# Mutating an antibody Fv against a DUF4351 domain-containing protein from Nostocales

Target sequence: MNLSQAYLEWEQQTELRGVERGKEQERREIVENLLLARFGVLDSQLAAIVQPILNLPATEYAALLLQFSSLSREDLLARFG

Starting heavy chain (HC) and light chain (LC), each numbered sequentially: VH: QVQLQESGPGLVAPSQSLSITCTVSGFSLTKYGVNWVRQPPGKGLEWLGMIFGRGNTLYNSALKSRLSISKDNSKSQVFLKMNSLHTDDTARYYCARDDYKARSYWGQGTTVTVSS VL: DIVLTQSPASLSASVGETVTITCRASGNIRNKLAWYQQKQGKSPQLLVYYANNLADGVPSRFSGSGSGTQYSLKINSLQPDDFGSYYCQHYGFFTTFGGGTKLEIK

Backbone model:
Amino acid sequence: MNLSQAYLEWEQQTELRGVERGKEQERREIVENLLLARFGVLDSQLAAIVQPILNLPATEYAALLLQFSSLSREDLLARFG
Amino acid sequence: QVQLQESGPGLVAPSQSLSITCTVSGFSLTKYGVNWVRQPPGKGLEWLGMIFGRGNTLYNSALKSRLSISKDNSKSQVFLKMNSLHTDDTARYYCARDDYKARSYWGQGTTVTVSS
Amino acid sequence: DIVLTQSPASLSASVGETVTITCRASGNIRNKLAWYQQKQGKSPQLLVYYANNLADGVPSRFSGSGSGTQYSLKINSLQPDDFGSYYCQHYGFFTTFGGGTKLEIK
């Protein structure tokens, strides 16, 4: 592998990492906004479950979102707190 | 102290329905969900489903059409019903409290044999 | 649905040895993984949650590690009381168990 090829591979990996960080930040903001909309507040207990929710596999994340309006604050804190 | 105890019929005929009761103490069913897990003889653990504190349920997709989980908060009881039993449903059935630390509290289990 | 593939299915080892059991997930489970010990005729006992946190009362010779789709349970300095079956579990929104590993002490 020559230096030009190594540079191009490094550049592509740097861009891919940047895109993934942006997607994660947007997902975080979405979950925070959903909690705020659902419960009217994003207090320390609810803020603490954001990362655990983001850690769900994609299909499980979708299943949670489909039930989000019917789960209580207590159910969410017990599962993700 | 947190405790769970399963009670079931022992022996059930194929094609009939299974009903198992999980009686809990030391915690409120309005605050914690309860999971059902089974283990066929000599085999691994299989999650069946759960009921949340507010009453929403989740089921194993492969078994969903035959399962029903319900509860009576005032009696501290959770109920598992499974329809259309097969001999393959022979297993030890457990209830376990739902927790952010996975499943720390389990009942001792109850054995159900499906046989003609 | 997440599928957990546990290996090996069975394992024999001597007292004092170190063993490692692995659990591979069909998708990224982001450390929502637990390990259980089950002795014959008993209920499962929680060993590890969130991939690497020991449950209360579990000896420090047990440890969990991994991320993404690959996870491991390590048991240092095996004791006679460690024989039995071990299960990994994903507990995100749904729950899935691995197939189990039977550990026999030589």

All structures and binding outcomes here are computed predictions, with no experiment behind them.

## Round 1: LC R30Y

Q: LC R30, in CDR-L1, rests against target N55 and lies near the positively charged target R27. What does R30Y do to predicted affinity?

A: It raises it, and this variant becomes the reference, the design that later mutations build on. Tyrosine still packs on N55, while HC N56 and T57 gain hydrogen bonds to target Q67. Keeping the packing while removing a charge repulsion probably helps.

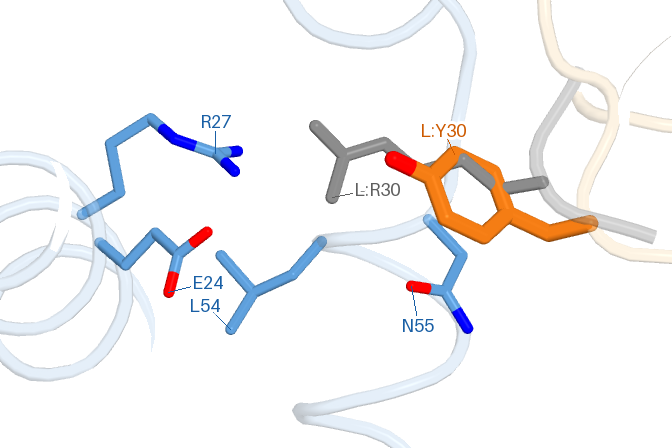
LC R30Y near target R27 and N55, with the old side chain gray, the new one orange and target residues blue. Here and below, any dashes link polar atoms that lie close in one sampled model; the text counts only contacts that most of the models share.

## Round 2: LC N28D

Q: LC N28, in CDR-L1, only grazes target P57. Is the N28D variant predicted to bind more tightly than the reference?

A: No, about as tightly, so N28 stays. Aspartate grazes P57 too, and its charge seems to find no partner at this edge of the interface.

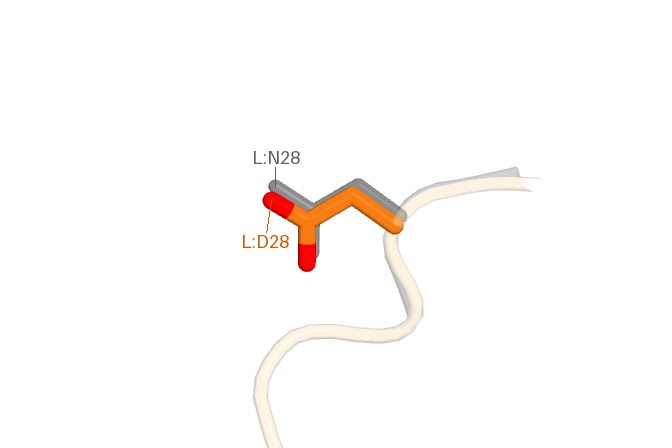
LC N28D, with no target residue close enough to draw.

## Round 3: HC L58T, HC Y100S, LC N28P, LC H90N

Q: HC L58 brushes target Q67, while HC Y100 packs on target G81 and shares a backbone hydrogen bond with target A78. LC N28 grazes target P57, and LC H90 packs on it. Is mutating all four worth pursuing for binding?

A: No, predicted binding is far worse, and the reference stands. The variant has no reliable docked position, so contacts cannot reveal which mutation is responsible.

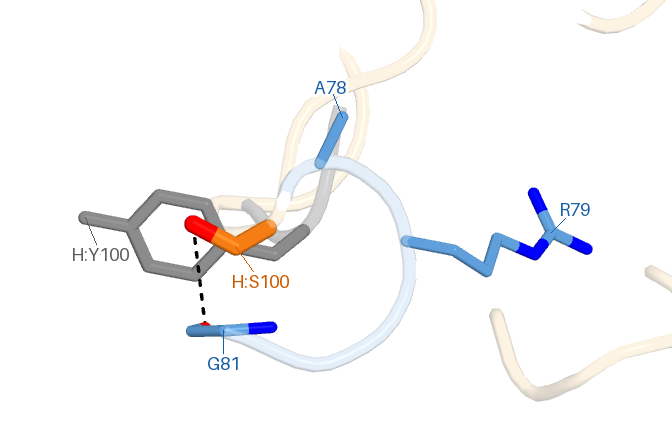
HC Y100S beside target A78, R79 and G81.

## Round 4: HC N56L, HC D98N, LC H90Y, LC G92K

Q: HC N56 hydrogen-bonds to target Q67 and S70, and HC D98 forms a salt bridge with target R79. LC H90 packs on target P57, and the LC G92 backbone bonds to R79. What is the predicted outcome of these mutations?

A: A large reduction, and the set is dropped. No convincing complex forms in the model. Removing an acid and adding a lysine near R79 could be unfavorable, but neither is tested alone.

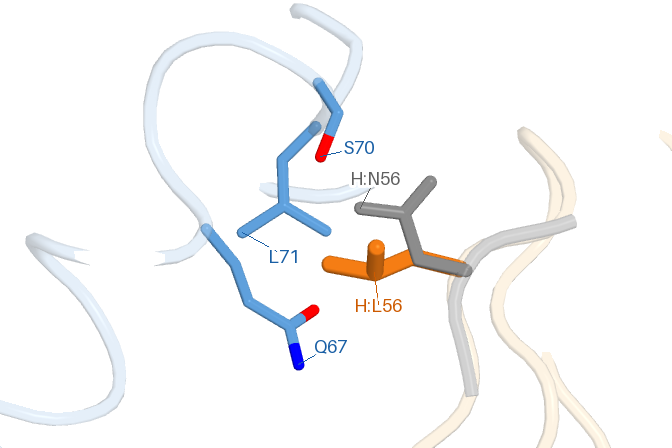
HC N56L near target Q67, S70 and L71, with the variant laid onto the earlier design's pose.

## Round 5: HC Y100G

Q: HC Y100, in CDR-H3, contacts target A78 and G81 at the C-terminus. How does predicted binding shift, if at all, with Y100G?

A: It shifts upward, giving a new reference. Glycine hardly touches the target, but neighboring HC K101 now hydrogen-bonds to the backbones of A78 and G81. A more flexible loop may settle better here, even though HC G53 and R54 lose their bonds to target D75.

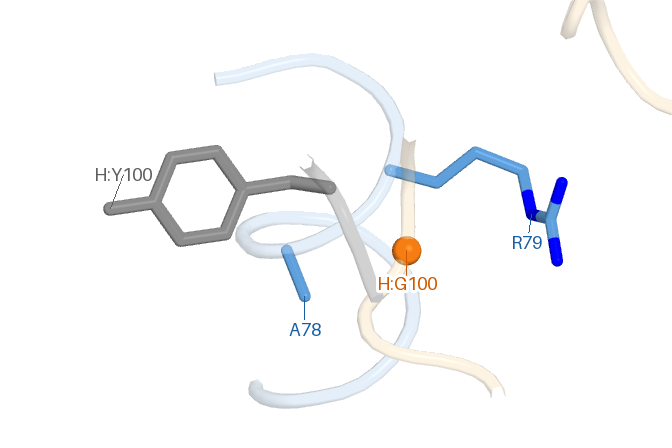
HC Y100G near target A78 and R79, with the old binder laid onto the new pose.

## Round 6: LC F94L

Q: LC F94, in CDR-L3, packs on target E60 and A63, and its backbone hydrogen-bonds to E60. What does F94L do to predicted affinity?

A: It leaves it essentially unchanged, so F94 stays. Leucine loses A63 but keeps both E60 contacts, and LC H90 gains a bond to E60. A smaller hydrophobic side chain apparently suffices.

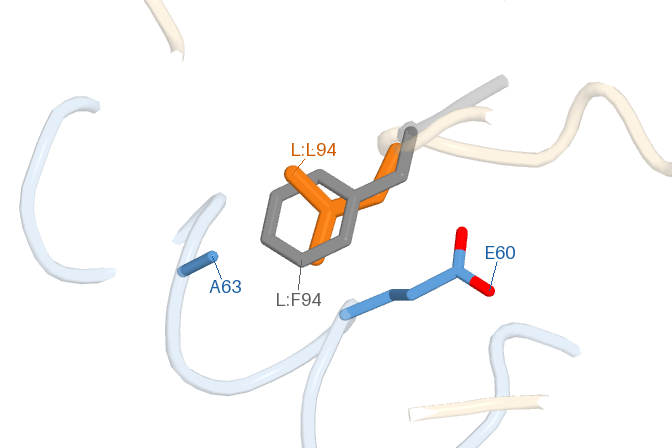
LC F94L beside target E60 and A63.

## Round 7: LC F94H

Q: Starting again from LC F94, against target E60 and A63, is the F94H variant predicted to bind more tightly than the reference?

A: No, far less tightly, and it is discarded. Histidine makes the same contacts as leucine, so those alone do not explain the gap. Its polarity may suit this spot poorly. Elsewhere, HC F52 loses its packing on target R79, and HC K101 its bond to target A78.

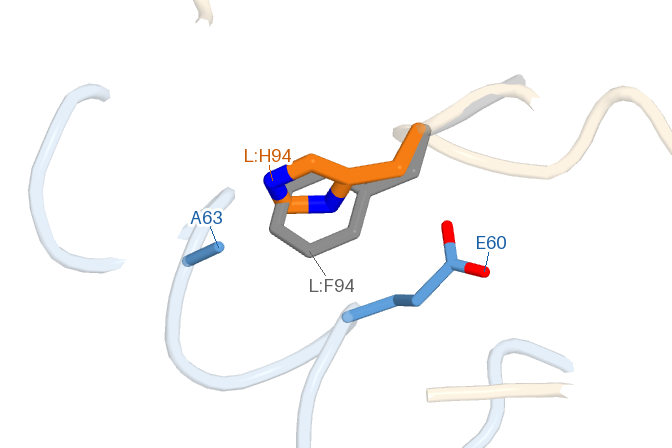
LC F94H beside target E60 and A63.

## Round 8: HC T57V, HC D98Y, HC G100E, LC G92N

Q: The HC T57 backbone bonds to target Q67, and HC G100 skims target A78 and R79. HC D98 and the LC G92 backbone both engage R79. Is this combination worth pursuing for binding?

A: No, it is predicted to bind far worse and is set aside. Its placement on the target is too uncertain to read. Replacing two glycines near R79 might crowd or stiffen the loops, though any of the mutations could contribute.

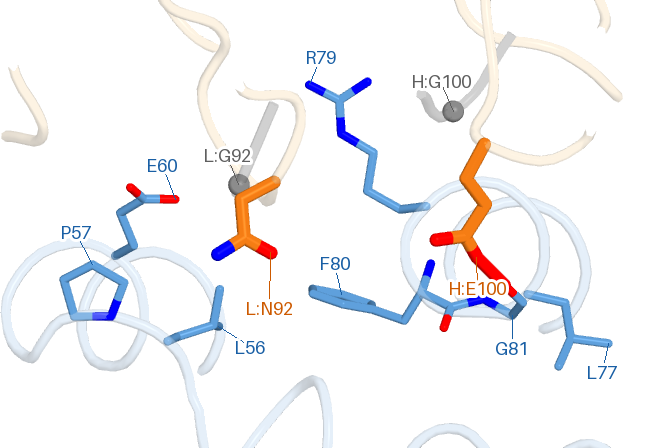
LC G92N and HC G100E, with target residues including E60, R79 and F80.

## Round 9: HC F52T

Q: HC F52, in CDR-H2, lies against target L71, D75 and R79. What is the predicted binding outcome of F52T?

A: A large reduction, so F52 stays. Threonine hydrogen-bonds to D75 and packs on it, but reaches neither L71 nor R79. A small polar side chain probably cannot replace the hydrophobic bulk here, even with an added bond.

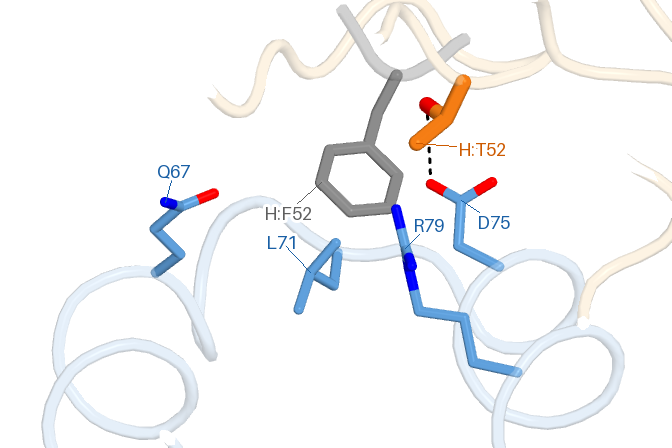
HC F52T near target L71, D75 and R79.

## Round 10: HC F52L, HC D98L, HC D99E, LC F94I

Q: HC F52 packs on target L71, D75 and R79, HC D98 pairs with R79, and HC D99 brushes target A78. LC F94 rests on target E60 and A63. How does predicted binding shift, if at all, with these mutations?

A: It barely shifts, and the reference stands. HC L52 packs only on D75, the salt bridge disappears, HC E99 has no steady contact, and LC I94 holds on to E60. HC G53 and R54 regain their bonds to D75, perhaps compensating. In this combination, at least, the salt bridge is dispensable.

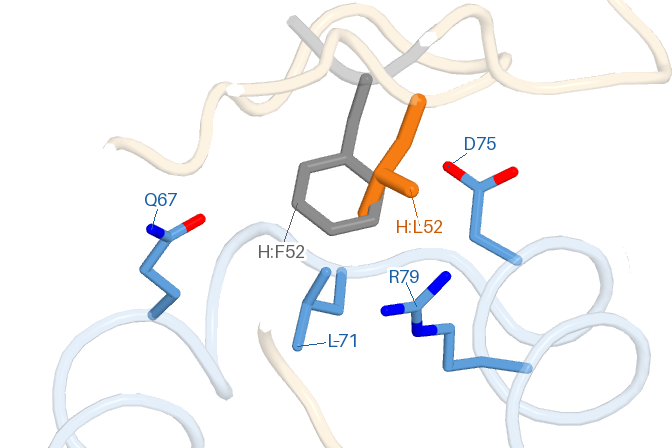
HC F52L near target L71, D75 and R79.

## Round 11: HC Y32F, HC F52W, HC K101T, LC H90Y

Q: HC Y32 has no steady target contact, HC F52 covers target L71, D75 and R79, and HC K101 bonds to the backbones of target A78 and G81. LC H90 now just grazes target E60. What do these mutations do to predicted affinity?

A: They raise it, and all four enter the reference. HC W52 keeps phenylalanine's partners, while HC F32 and T101 make no lasting contact. LC Y90 both packs on E60 and hydrogen-bonds to it. LC F93 also reaches target F80, and LC K32 bonds to the target R79 backbone. The firmer hold on E60 is a plausible cause, but this round cannot assign credit.

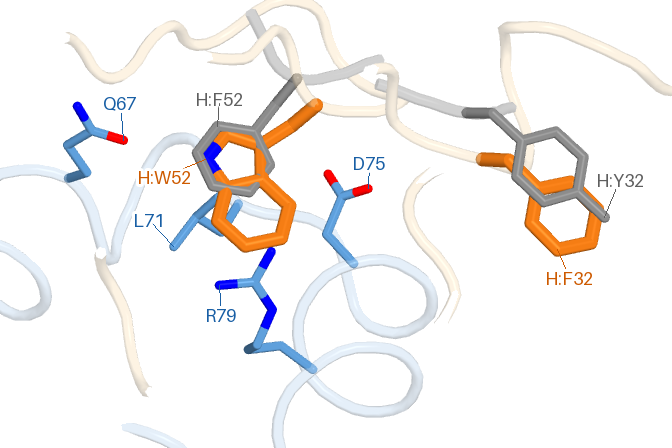
HC F52W and Y32F, with target Q67, L71, D75 and R79.

## Round 12: HC G53E, HC N56T, HC D98E, LC G92R

Q: The HC G53 backbone bonds to target D75, and HC N56 contacts target Q67 and S70. HC D98 and LC G92 engage target R79. Is this variant predicted to bind more tightly than the reference?

A: No, far less tightly, and it is dropped. The model finds no dependable binding arrangement. Glutamate near D75 and arginine near R79 could each meet a like charge, though that remains conjecture.

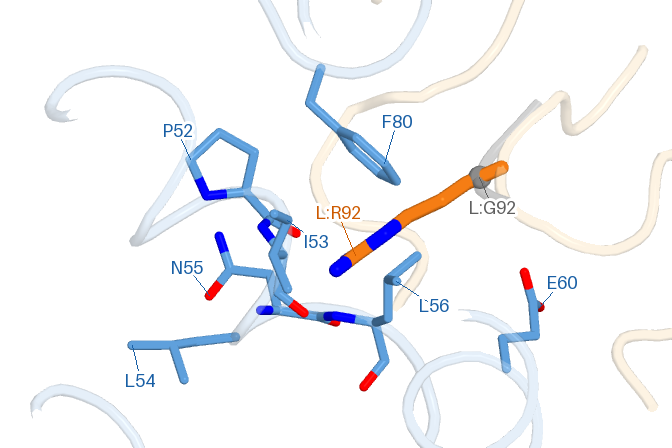
LC G92R near target N55, L56, E60 and F80, with the variant laid onto the earlier design's pose.

## Round 13: HC G53P, HC N56V, HC D98L, LC Y30D

Q: HC G53, N56 and D98 make polar contacts with target D75, Q67 and R79, respectively, and LC Y30 packs on target N55. Is replacing them worth pursuing for binding?

A: No, predicted binding is far worse, so the reference stands. HC P53 and V56 pack on the target without the old hydrogen bonds, and HC T57 loses its bond to Q67. Proline has no backbone NH to donate. The salt bridge also goes, although LC D30 gains a bond to N55. The combined polar losses probably outweigh that gain.

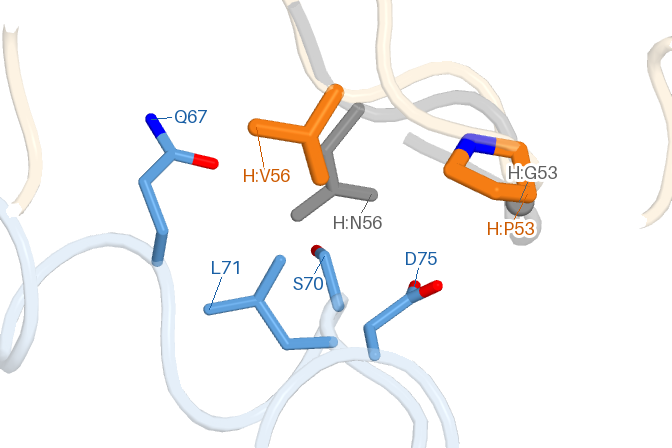
HC N56V and G53P near target Q67, S70, L71 and D75.

## Round 14: HC M50W

Q: HC M50, in CDR-H2, makes only glancing contact with target R79. What is the predicted binding outcome of M50W?

A: No meaningful shift, so M50 stays. Tryptophan merely brushes target Q67 and R79, while nearby gains and losses seem to cancel. The extra bulk finds little to pack against.

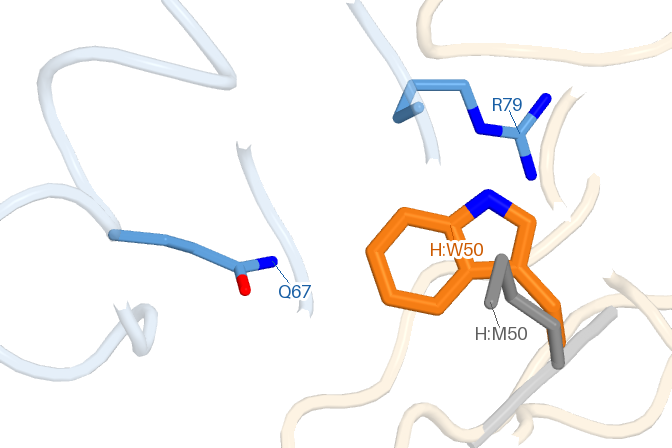
HC M50W near target Q67 and R79.

## Round 15: HC W52M

Q: HC W52 spans target L71, D75 and R79. How does predicted binding shift, if at all, with W52M?

A: It hardly shifts, and W52 is retained. Methionine gives up R79 but still packs on L71 and D75. Set beside the threonine result, this suggests that the position needs a sizeable hydrophobic side chain, though not necessarily a ring.

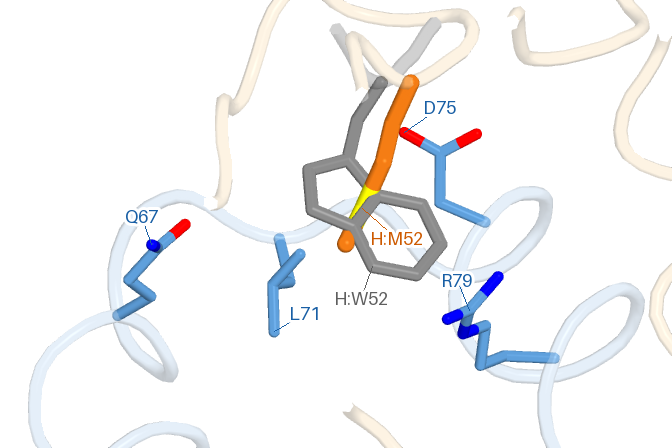
HC W52M near target L71, D75 and R79.

## Round 16: LC Y30N

Q: LC Y30 packs on target N55. What does Y30N do to predicted affinity?

A: It lowers it, so Y30 stays. Asparagine still packs on N55 and adds a hydrogen bond to its backbone, but LC F93 loses target F80. Since asparagine is also uncharged, tyrosine probably offers more than relief from arginine's repulsion, perhaps through its broad ring.

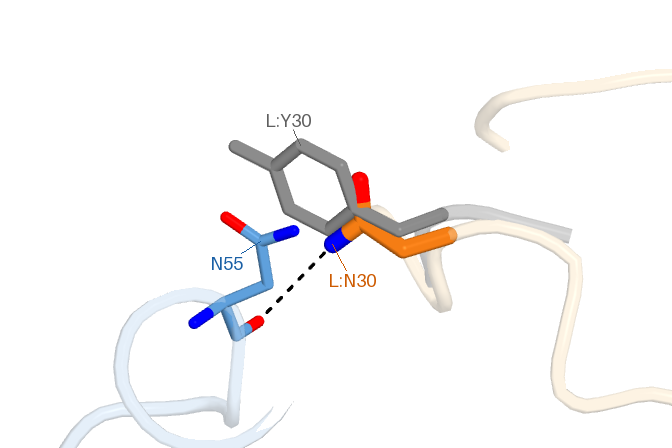
LC Y30N beside target N55.

## Round 17: LC Y90H

Q: LC Y90, in CDR-L3, packs on target E60 and hydrogen-bonds to it. Is the Y90H variant predicted to bind more tightly than the reference?

A: No, far less tightly, so Y90 stays. Histidine still bonds to E60 but packs on target P57 instead. LC K32 loses its bond to target R79, and LC F93 loses target F80, undoing two gains of round 11. This lone reversal supports tyrosine's contribution to that round, possibly by positioning the loop.

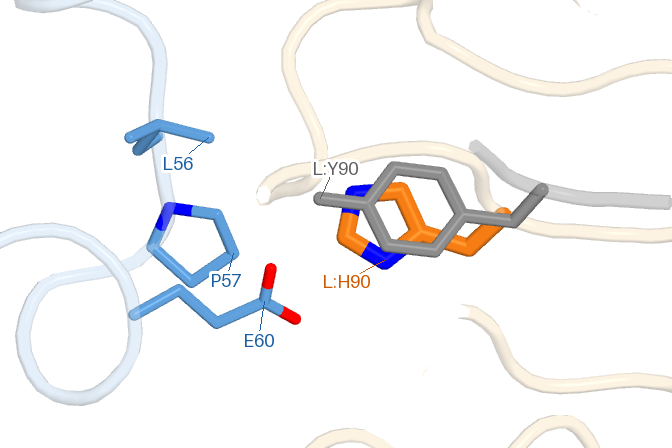
LC Y90H near target L56, P57 and E60.

## What this target wants from a binder

The best design is the round 11 variant, carrying HC Y32F, F52W, Y100G and K101T with LC R30Y and H90Y. It is predicted to bind far better than the start, with moderate confidence in the modelled interface.

Final sequence: VH: QVQLQESGPGLVAPSQSLSITCTVSGFSLTKFGVNWVRQPPGKGLEWLGMIWGRGNTLYNSALKSRLSISKDNSKSQVFLKMNSLHTDDTARYYCARDDGTARSYWGQGTTVTVSS VL: DIVLTQSPASLSASVGETVTITCRASGNIYNKLAWYQQKQGKSPQLLVYYANNLADGVPSRFSGSGSGTQYSLKINSLQPDDFGSYYCQYYGFFTTFGGGTKLEIK

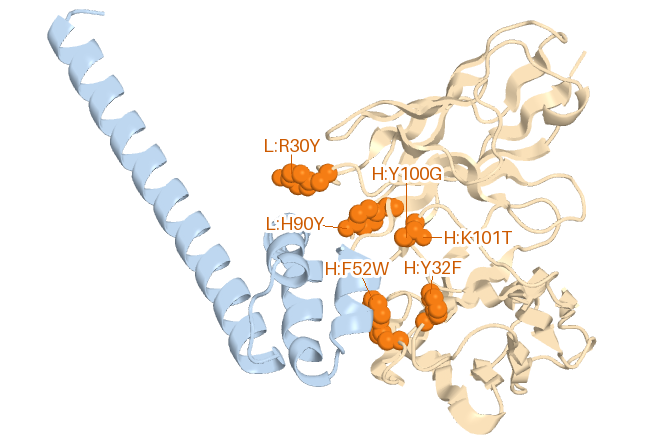
The final complex, with the target pale blue, the binder pale orange and side chains that differ from the start as orange spheres.

In the light chain, the predictions favor tyrosine at 90 against target E60, tyrosine at 30 against target N55, and a hydrophobic residue at 94. LC F93, never mutated, anchors the modelled interface on target L56, A63, L64, L71 and F80.

In the heavy chain, they favor a sizeable hydrophobic residue at 52, over target L71 and D75, and glycine over tyrosine at 100. Keeping HC G53, HC N56 and LC G92 for their hydrogen bonds looks prudent, although they were only replaced in combinations. The salt bridge from HC D98 to target R79 persists but may be optional.

The predictions argue against arginine at LC 30, near target R27, and against trading hydrophobic packing for smaller polar side chains at HC 52 or LC 30, 90 and 94. Here, an extra hydrogen bond does not reliably make up for that trade.